Client: The target is a Peptidase A2 domain-containing protein from Cyanophyceae: MGEVRVTVKLINATDEKLINRGLLNPNLLRVYETQALVDTGATHAVIPMNIVQLLGLKISGQQIAEFADSRQEVVGLTSSVIIQIEGLDTIQTALVTGSEVLIGQTVLEDLNLLVDCRGERLTLNSKTS

The starting minibinder is: SIDWTALERKSEDPEALQRAPSRLTDAQERFLDEGETSEEEFQRDIQAVSQELEELYRKAVAQ

In silico complex, binder last:
């Protein structure tokens, strides 16, 4: 079974907003680049705590996550994060959990991306052009 | 510019990696959300954090 992984840039959206307003030097933009697992069974993006902390994202809001063993946990939601994939940007909130970045349906839908499982990649959905 | 991915890989000081991003976020929050600081105070806070981050980055790269 081939996993689909994609390079993503995670960008602190507050930093970009302040840079655009001339209030923060662009060299202070907090960016993190990593390989993310594409998980079509997940609704929301997931970002591990260590990456959330490096990006300086706030954790606000809460969501109940249900795990395979039927255990429920309250997990935090990040402040706005820009997720960039191959030059396409989307602004998301993400669940704070796990050990790797996951890309879910909200990112795929907003960027209009299709999962090519055989080719192990993401492709642009041409029907929307 | 600060490459946070490289800083995570090279840094030998995990507490500093957590502290500096938190200081930047705290300064932004005081300015944007709480209104506790003027733009002038905000810029001083940012300058102090920027100096700390630049030093952390230089130390990580120099190793």
């Amino acid at each position: 079974m081939g996993e689909v992984r994609v390079t993503v840039k995670l960008i602190n959206a507050t930093d970009e907003k302040l840079i655009n307003r001339g209030l923060l030097n662009p060299n202070l933009l907090r960016v993190y680049e990593t390989q993310a697992l594409v998980d079509t069974g997940a609704t929301h993006a997931v970002i591990p705590m260590n990456i959330v902390q490096l990006l300086g994202l706030k954790i606000s809001g809460q969501q109940i996550a249900e795990f395979a063993d039927s255990r429920q946990e309250v997990v935090g939601l990040t402040s706005s994060v820009i997720i960039q994939i191959e030059g396409l940007d989307t602004i998301q909130t993400a669940l704070v959990t796990g050990s790797e970045v996951l890309i879910g349906q909200t990112v795929l839908e907003d960027l209009n991306l299709l999962v090519d499982c055989r080719g192990e990649r993401l492709t642009l959905n041409s029907k929307t052009s | 510019s600060i490459d946070w991915t490289a800083l995570e890989r090279k840094s030998e000081d995990p507490e500093a990696l957590q502290r500096a991003p938190s200081r930047l976020t705290d300064a932004q929050e005081r300015f944007l959300d709480e209104g506790e600081t003027s733009e002038e105070e905000f810029q001083r806070d940012i300058q102090a954090v920027s100096q700390e981050l630049e030093e952390l980055y230089r130390k990580a790269v120099a190793q």

Consultant: All structures and effects on binding described here are computed predictions, not laboratory measurements.

Client: What happens with p.Thr25Met + p.Glu39Lys in the binder?

Consultant: This mutant underperforms badly in silico, with no reliable placement on the target. Thr25 originally hydrogen-bonds to the target's Arg30 and Gly56 backbone and rests against Lys58, while Glu39 touches target Leu23. Methionine lacks threonine's hydroxyl and lysine reverses a charge, so either could be responsible.

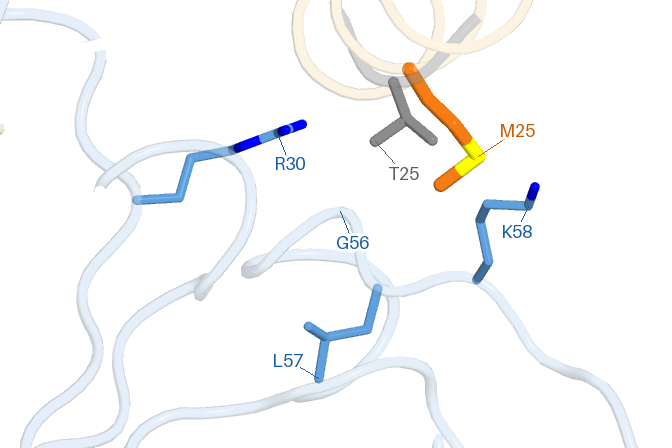
The p.Thr25Met site with target Arg30, Gly56, Leu57 and Lys58; close-ups show old side chains in gray, new ones in orange and target residues in blue. Throughout, dashed lines are the polar contacts of just the one model drawn; the discussion ignores those that don't recur across predictions.

Client: And p.Trp4Asp + p.Phe42Trp?

Consultant: It comes out far behind in the prediction. Trp4 lies against the target's Arg30 and Val31 and hydrogen-bonds to its Leu29 backbone; the small, charged aspartate holds no lasting contact. Residue 42 moves from target Leu23 to Leu18, and the binder shifts, loosening its N-terminal contacts.

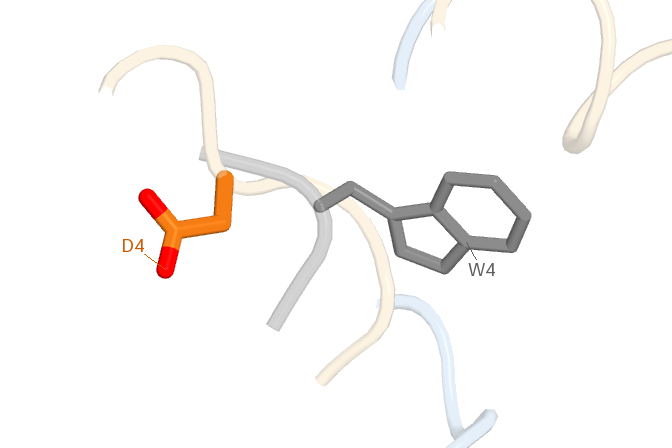
The p.Trp4Asp site, with the old binder overlaid on the new pose and no target residue near enough to draw.

Client: What about p.Glu8Ile + p.Thr25Glu?

Consultant: It also underperforms heavily in silico, and its position is uncertain. Isoleucine cannot make Glu8's hydrogen bonds to target Tyr32 and Asn50, and glutamate may be too long for Thr25's niche. Both mutants replacing Thr25 fare badly, although neither isolates it.

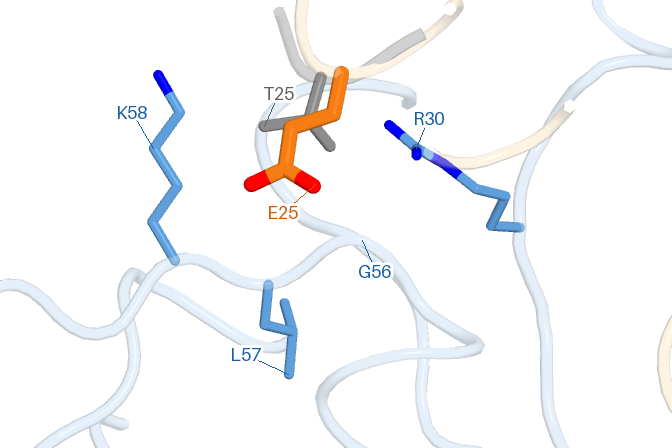
The p.Thr25Glu site with target Arg30, Gly56, Leu57 and Lys58.

Client: How does p.Phe42Trp + p.Gln43Ile fare?

Consultant: It comes out about level, so the starting sequence remains the working design. Trp42 again meets target Leu18 in a shifted pose, and Ile43 swaps a hydrogen bond to the target's Leu23 backbone for nonpolar contact with that residue. Since Trp42 is tolerated here, p.Trp4Asp probably caused the earlier drop.

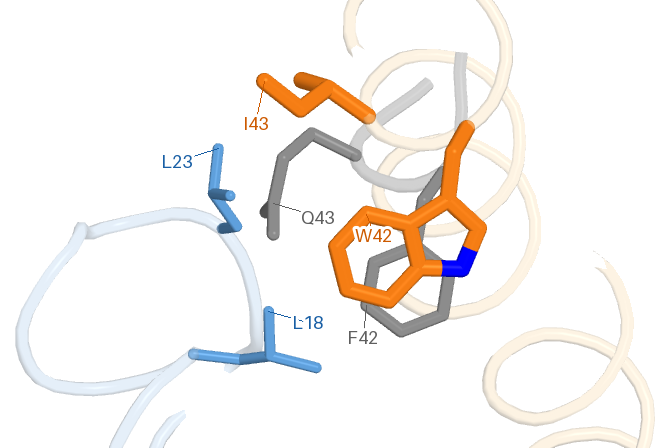
The p.Phe42Trp + p.Gln43Ile sites with target Leu18 and Leu23, the old binder overlaid on the new pose.

Client: And p.Phe42Met + p.Ile46Pro?

Consultant: The prediction puts it far behind, without a dependable pose. Phe42 and Ile46 normally cover the target's Leu23 and Leu24. Proline cannot donate a backbone hydrogen bond and may disrupt the binder's third helix, though losing the aromatic ring could also matter.

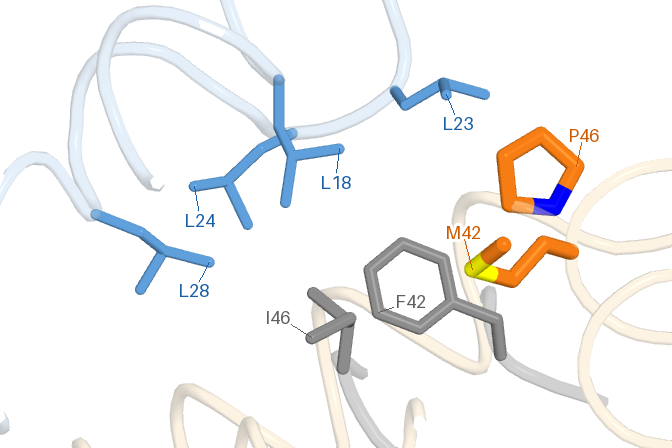
The p.Phe42Met + p.Ile46Pro sites with target Leu18, Leu23, Leu24 and Leu28, the mutant overlaid on the earlier pose.

Client: What does p.Ile2Leu + p.Leu17Ile do?

Consultant: It makes little difference in silico and is not kept. Ile2's backbone hydrogen bond to target Asn27 gives way to a glancing touch, and residue 17 leaves target Leu54. Binder Glu8 also loses target Tyr32, suggesting these contacts are dispensable.

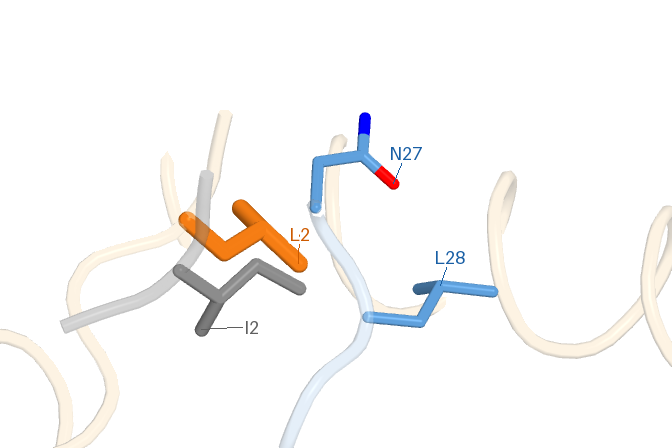
The p.Ile2Leu site with target Asn27 and Leu28.

Client: What about p.Pro21Asn + p.Ile46Val?

Consultant: This mutant comes out ahead in the prediction and becomes the working design. Asn21 keeps the backbone hydrogen bond to target Arg30, and replaces proline's packing on target Leu54 with hydrogen bonds to Arg30 and the Leu54 backbone. Val46 still contacts target Leu24. Removing proline may favor the second helix, but the two mutations share the result.

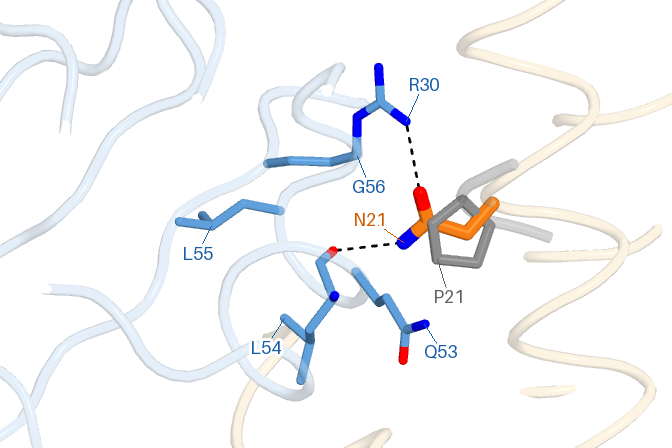
The p.Pro21Asn site with target Arg30, Gln53, Leu54, Leu55 and Gly56.

Client: And p.Ser1Asp + p.Glu29Arg?

Consultant: It underperforms the working design in silico. Glu29 forms a salt bridge with target Lys58, whereas arginine shares the lysine's positive charge and finds no stable partner. That plausibly explains the decline, although Asp1 also only grazes target Asn27, where serine rests.

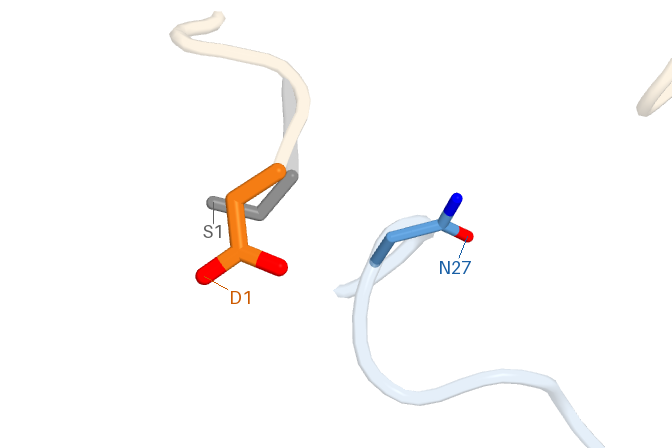
The p.Ser1Asp site with target Asn27.

Client: How about p.Ser1Asn + p.Leu24Phe?

Consultant: It comes out behind in the prediction. Residue 1 still touches target Asn27, and Phe24 keeps leucine's contact with target Arg30 while also reaching the target's Leu24 and Leu28. Nothing lost at these positions explains the result.

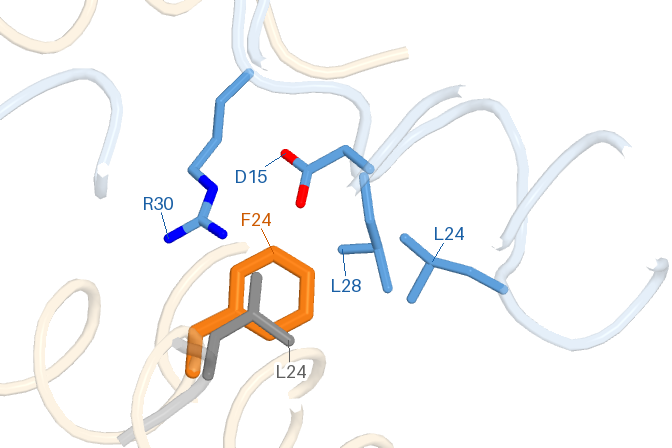
The p.Leu24Phe site with target Asp15, Leu24, Leu28 and Arg30.

Client: What happens with p.Asn21Val + p.Gln28Ser?

Consultant: It outperforms the working design in silico and replaces it. Val21 retains only the backbone hydrogen bond to target Arg30, so asparagine's extra bonds seem unnecessary. Ser28 gives up glutamine's bonds to target Asp15 and Arg30 and merely brushes Thr14 and Leu18. Meanwhile, binder Trp4 gains packing against target Leu29, Val31 and Leu54, which may compensate.

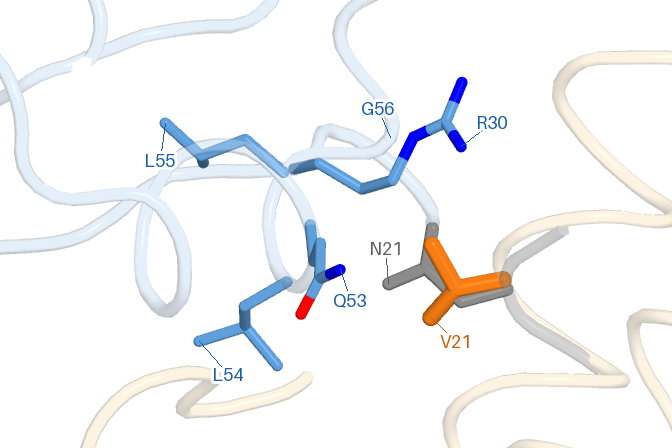
The p.Asn21Val site with target Arg30, Gln53, Leu54, Leu55 and Gly56.

Client: And p.Thr5Glu + p.Val21Leu?

Consultant: The prediction is essentially a tie, so Thr5 and Val21 stay. Glu5 still lies against target Tyr32 but loses the hydrogen bond to the Glu33 backbone. Leu21 keeps its backbone bond to target Arg30 and reaches Leu54, perhaps offsetting that loss.

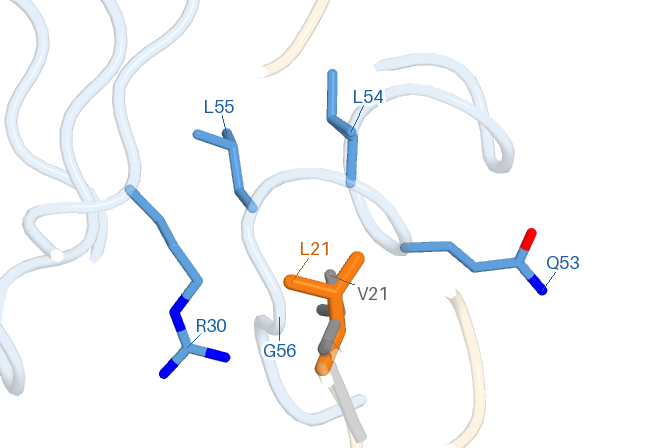
The p.Val21Leu site with target Arg30, Gln53, Leu54, Leu55 and Gly56.

Client: What about p.Trp4Phe + p.Ser28Gln + p.Ser50Ala?

Consultant: The mutant comes out ahead in silico, and all three mutations enter the working design. Phe4 stays against target Leu29 and Arg30, without tryptophan's hydrogen bond or its reach to Val31 and Leu54. Gln28 restores the bonds to target Asp15 and Arg30 and packing on Leu18. Ala50 keeps serine's contact with target Leu28, and being nonpolar and helix-friendly may suit it better. Their separate contributions are unknown.

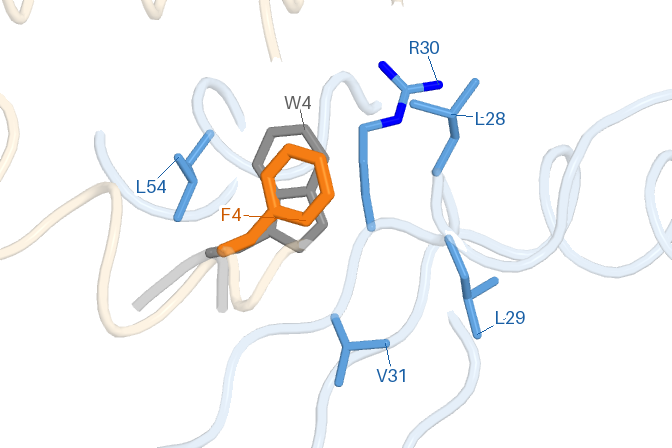
The p.Trp4Phe site with target Leu28, Leu29, Arg30, Val31 and Leu54.

Client: How does p.Leu24Ser + p.Phe42Val do?

Consultant: It falls far behind in the prediction, with no trustworthy arrangement on the target. Binder Leu24 normally leans on target Arg30, and Phe42 on target Leu23. Shrinking both probably removes nonpolar surface needed for the interface or the binder's own core.

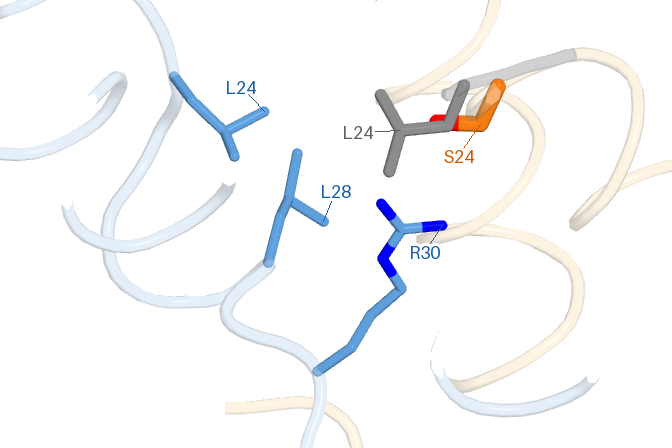
The p.Leu24Ser site with target Leu24, Leu28 and Arg30.

Client: And p.Leu24Met + p.Phe31Leu + p.Glu54Leu?

Consultant: It underperforms in silico. Met24 adds the target's Leu24 and Leu28 to its Arg30 contact, as phenylalanine does, again without overall benefit. Leu31 only skims target Leu23, which Phe31 covers, and binder Leu54 cannot make glutamate's hydrogen bond to target Asn27. Any of these could contribute.

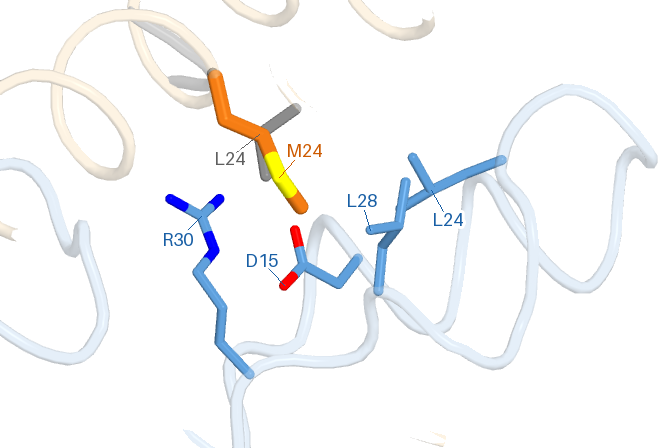
The p.Leu24Met site with target Asp15, Leu24, Leu28 and Arg30.

Client: What about p.Phe4Trp + p.Val21Pro + p.Val46Ile?

Consultant: The prediction places it far behind. Trp4 trades packing on target Leu29 for a hydrogen bond to its backbone, Pro21 regains target Leu54, and Ile46 still meets target Leu24. These contacts hardly explain the gap. The mutant is the starting sequence with only Ala50 changed, so that substitution alone seems insufficient for the gains.

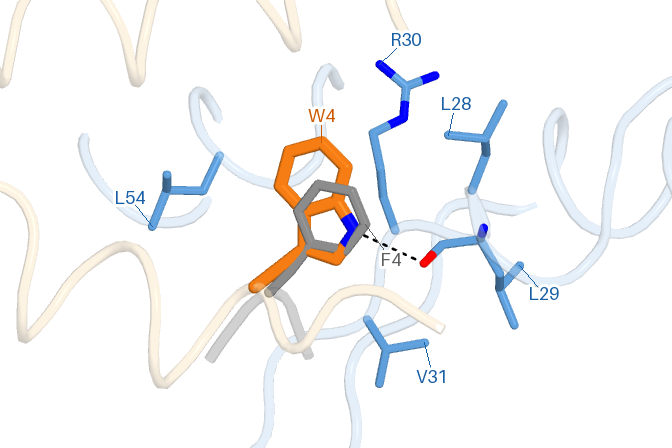
The p.Phe4Trp site with target Leu28, Leu29, Arg30, Val31 and Leu54.

Client: And p.Gln28Tyr + p.Glu29Asn?

Consultant: It comes out behind in silico. Tyr28 still hydrogen-bonds to target Asp15 and touches Leu18, but only packs against Arg30. Neutral Asn29 loses the salt bridge with target Lys58. That may be the costlier change, since an earlier mutant improves without Gln28's bonds.

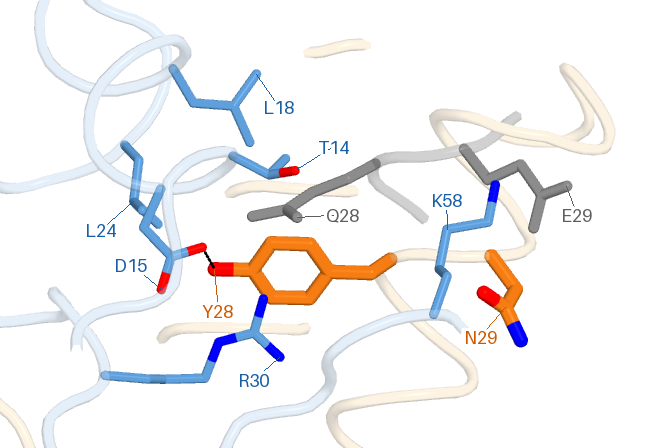
The p.Gln28Tyr + p.Glu29Asn sites with target Thr14, Asp15, Leu18, Leu24, Arg30 and Lys58.

Client: Which design is best overall?

Consultant: The working design, carrying p.Trp4Phe + p.Pro21Val + p.Ile46Val + p.Ser50Ala, far outperforms the start in silico and has a confidently predicted interface: SIDFTALERKSEDPEALQRAVSRLTDAQERFLDEGETSEEEFQRDVQAVAQELEELYRKAVAQ

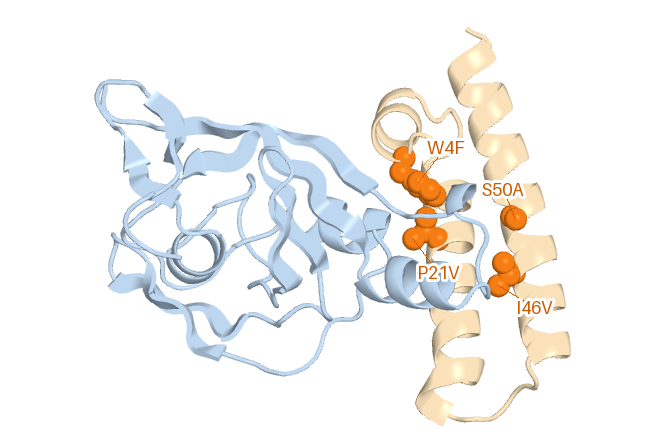
The final complex, with the target pale blue, the binder pale orange and side chains differing from the start as orange spheres.

Client: What does this target want from a binder?

Consultant: The predictions favor a close fit around target Arg30: an aromatic residue at binder position 4, leucine at 24, and hydrogen bonds from Thr25 and the backbone of 21, where valine or leucine serves. Gln28 can link target Arg30 and Asp15, though it appears optional. An acidic residue at 29 suits target Lys58.

They also favor nonpolar cover for the target's exposed leucines: binder Leu32 on Leu18, aromatic rings at 31 and 42 on Leu23, Val46 on Leu24 and Ala50 on Leu28.

They disfavor aspartate at 4, proline at 21 or 46, long side chains at 25, losing the negative charge at 29, and shrinking 24 and 42 together. Extra contacts from a larger residue at 24 bring no evident gain. Because every mutant combines changes, these preferences remain inferences.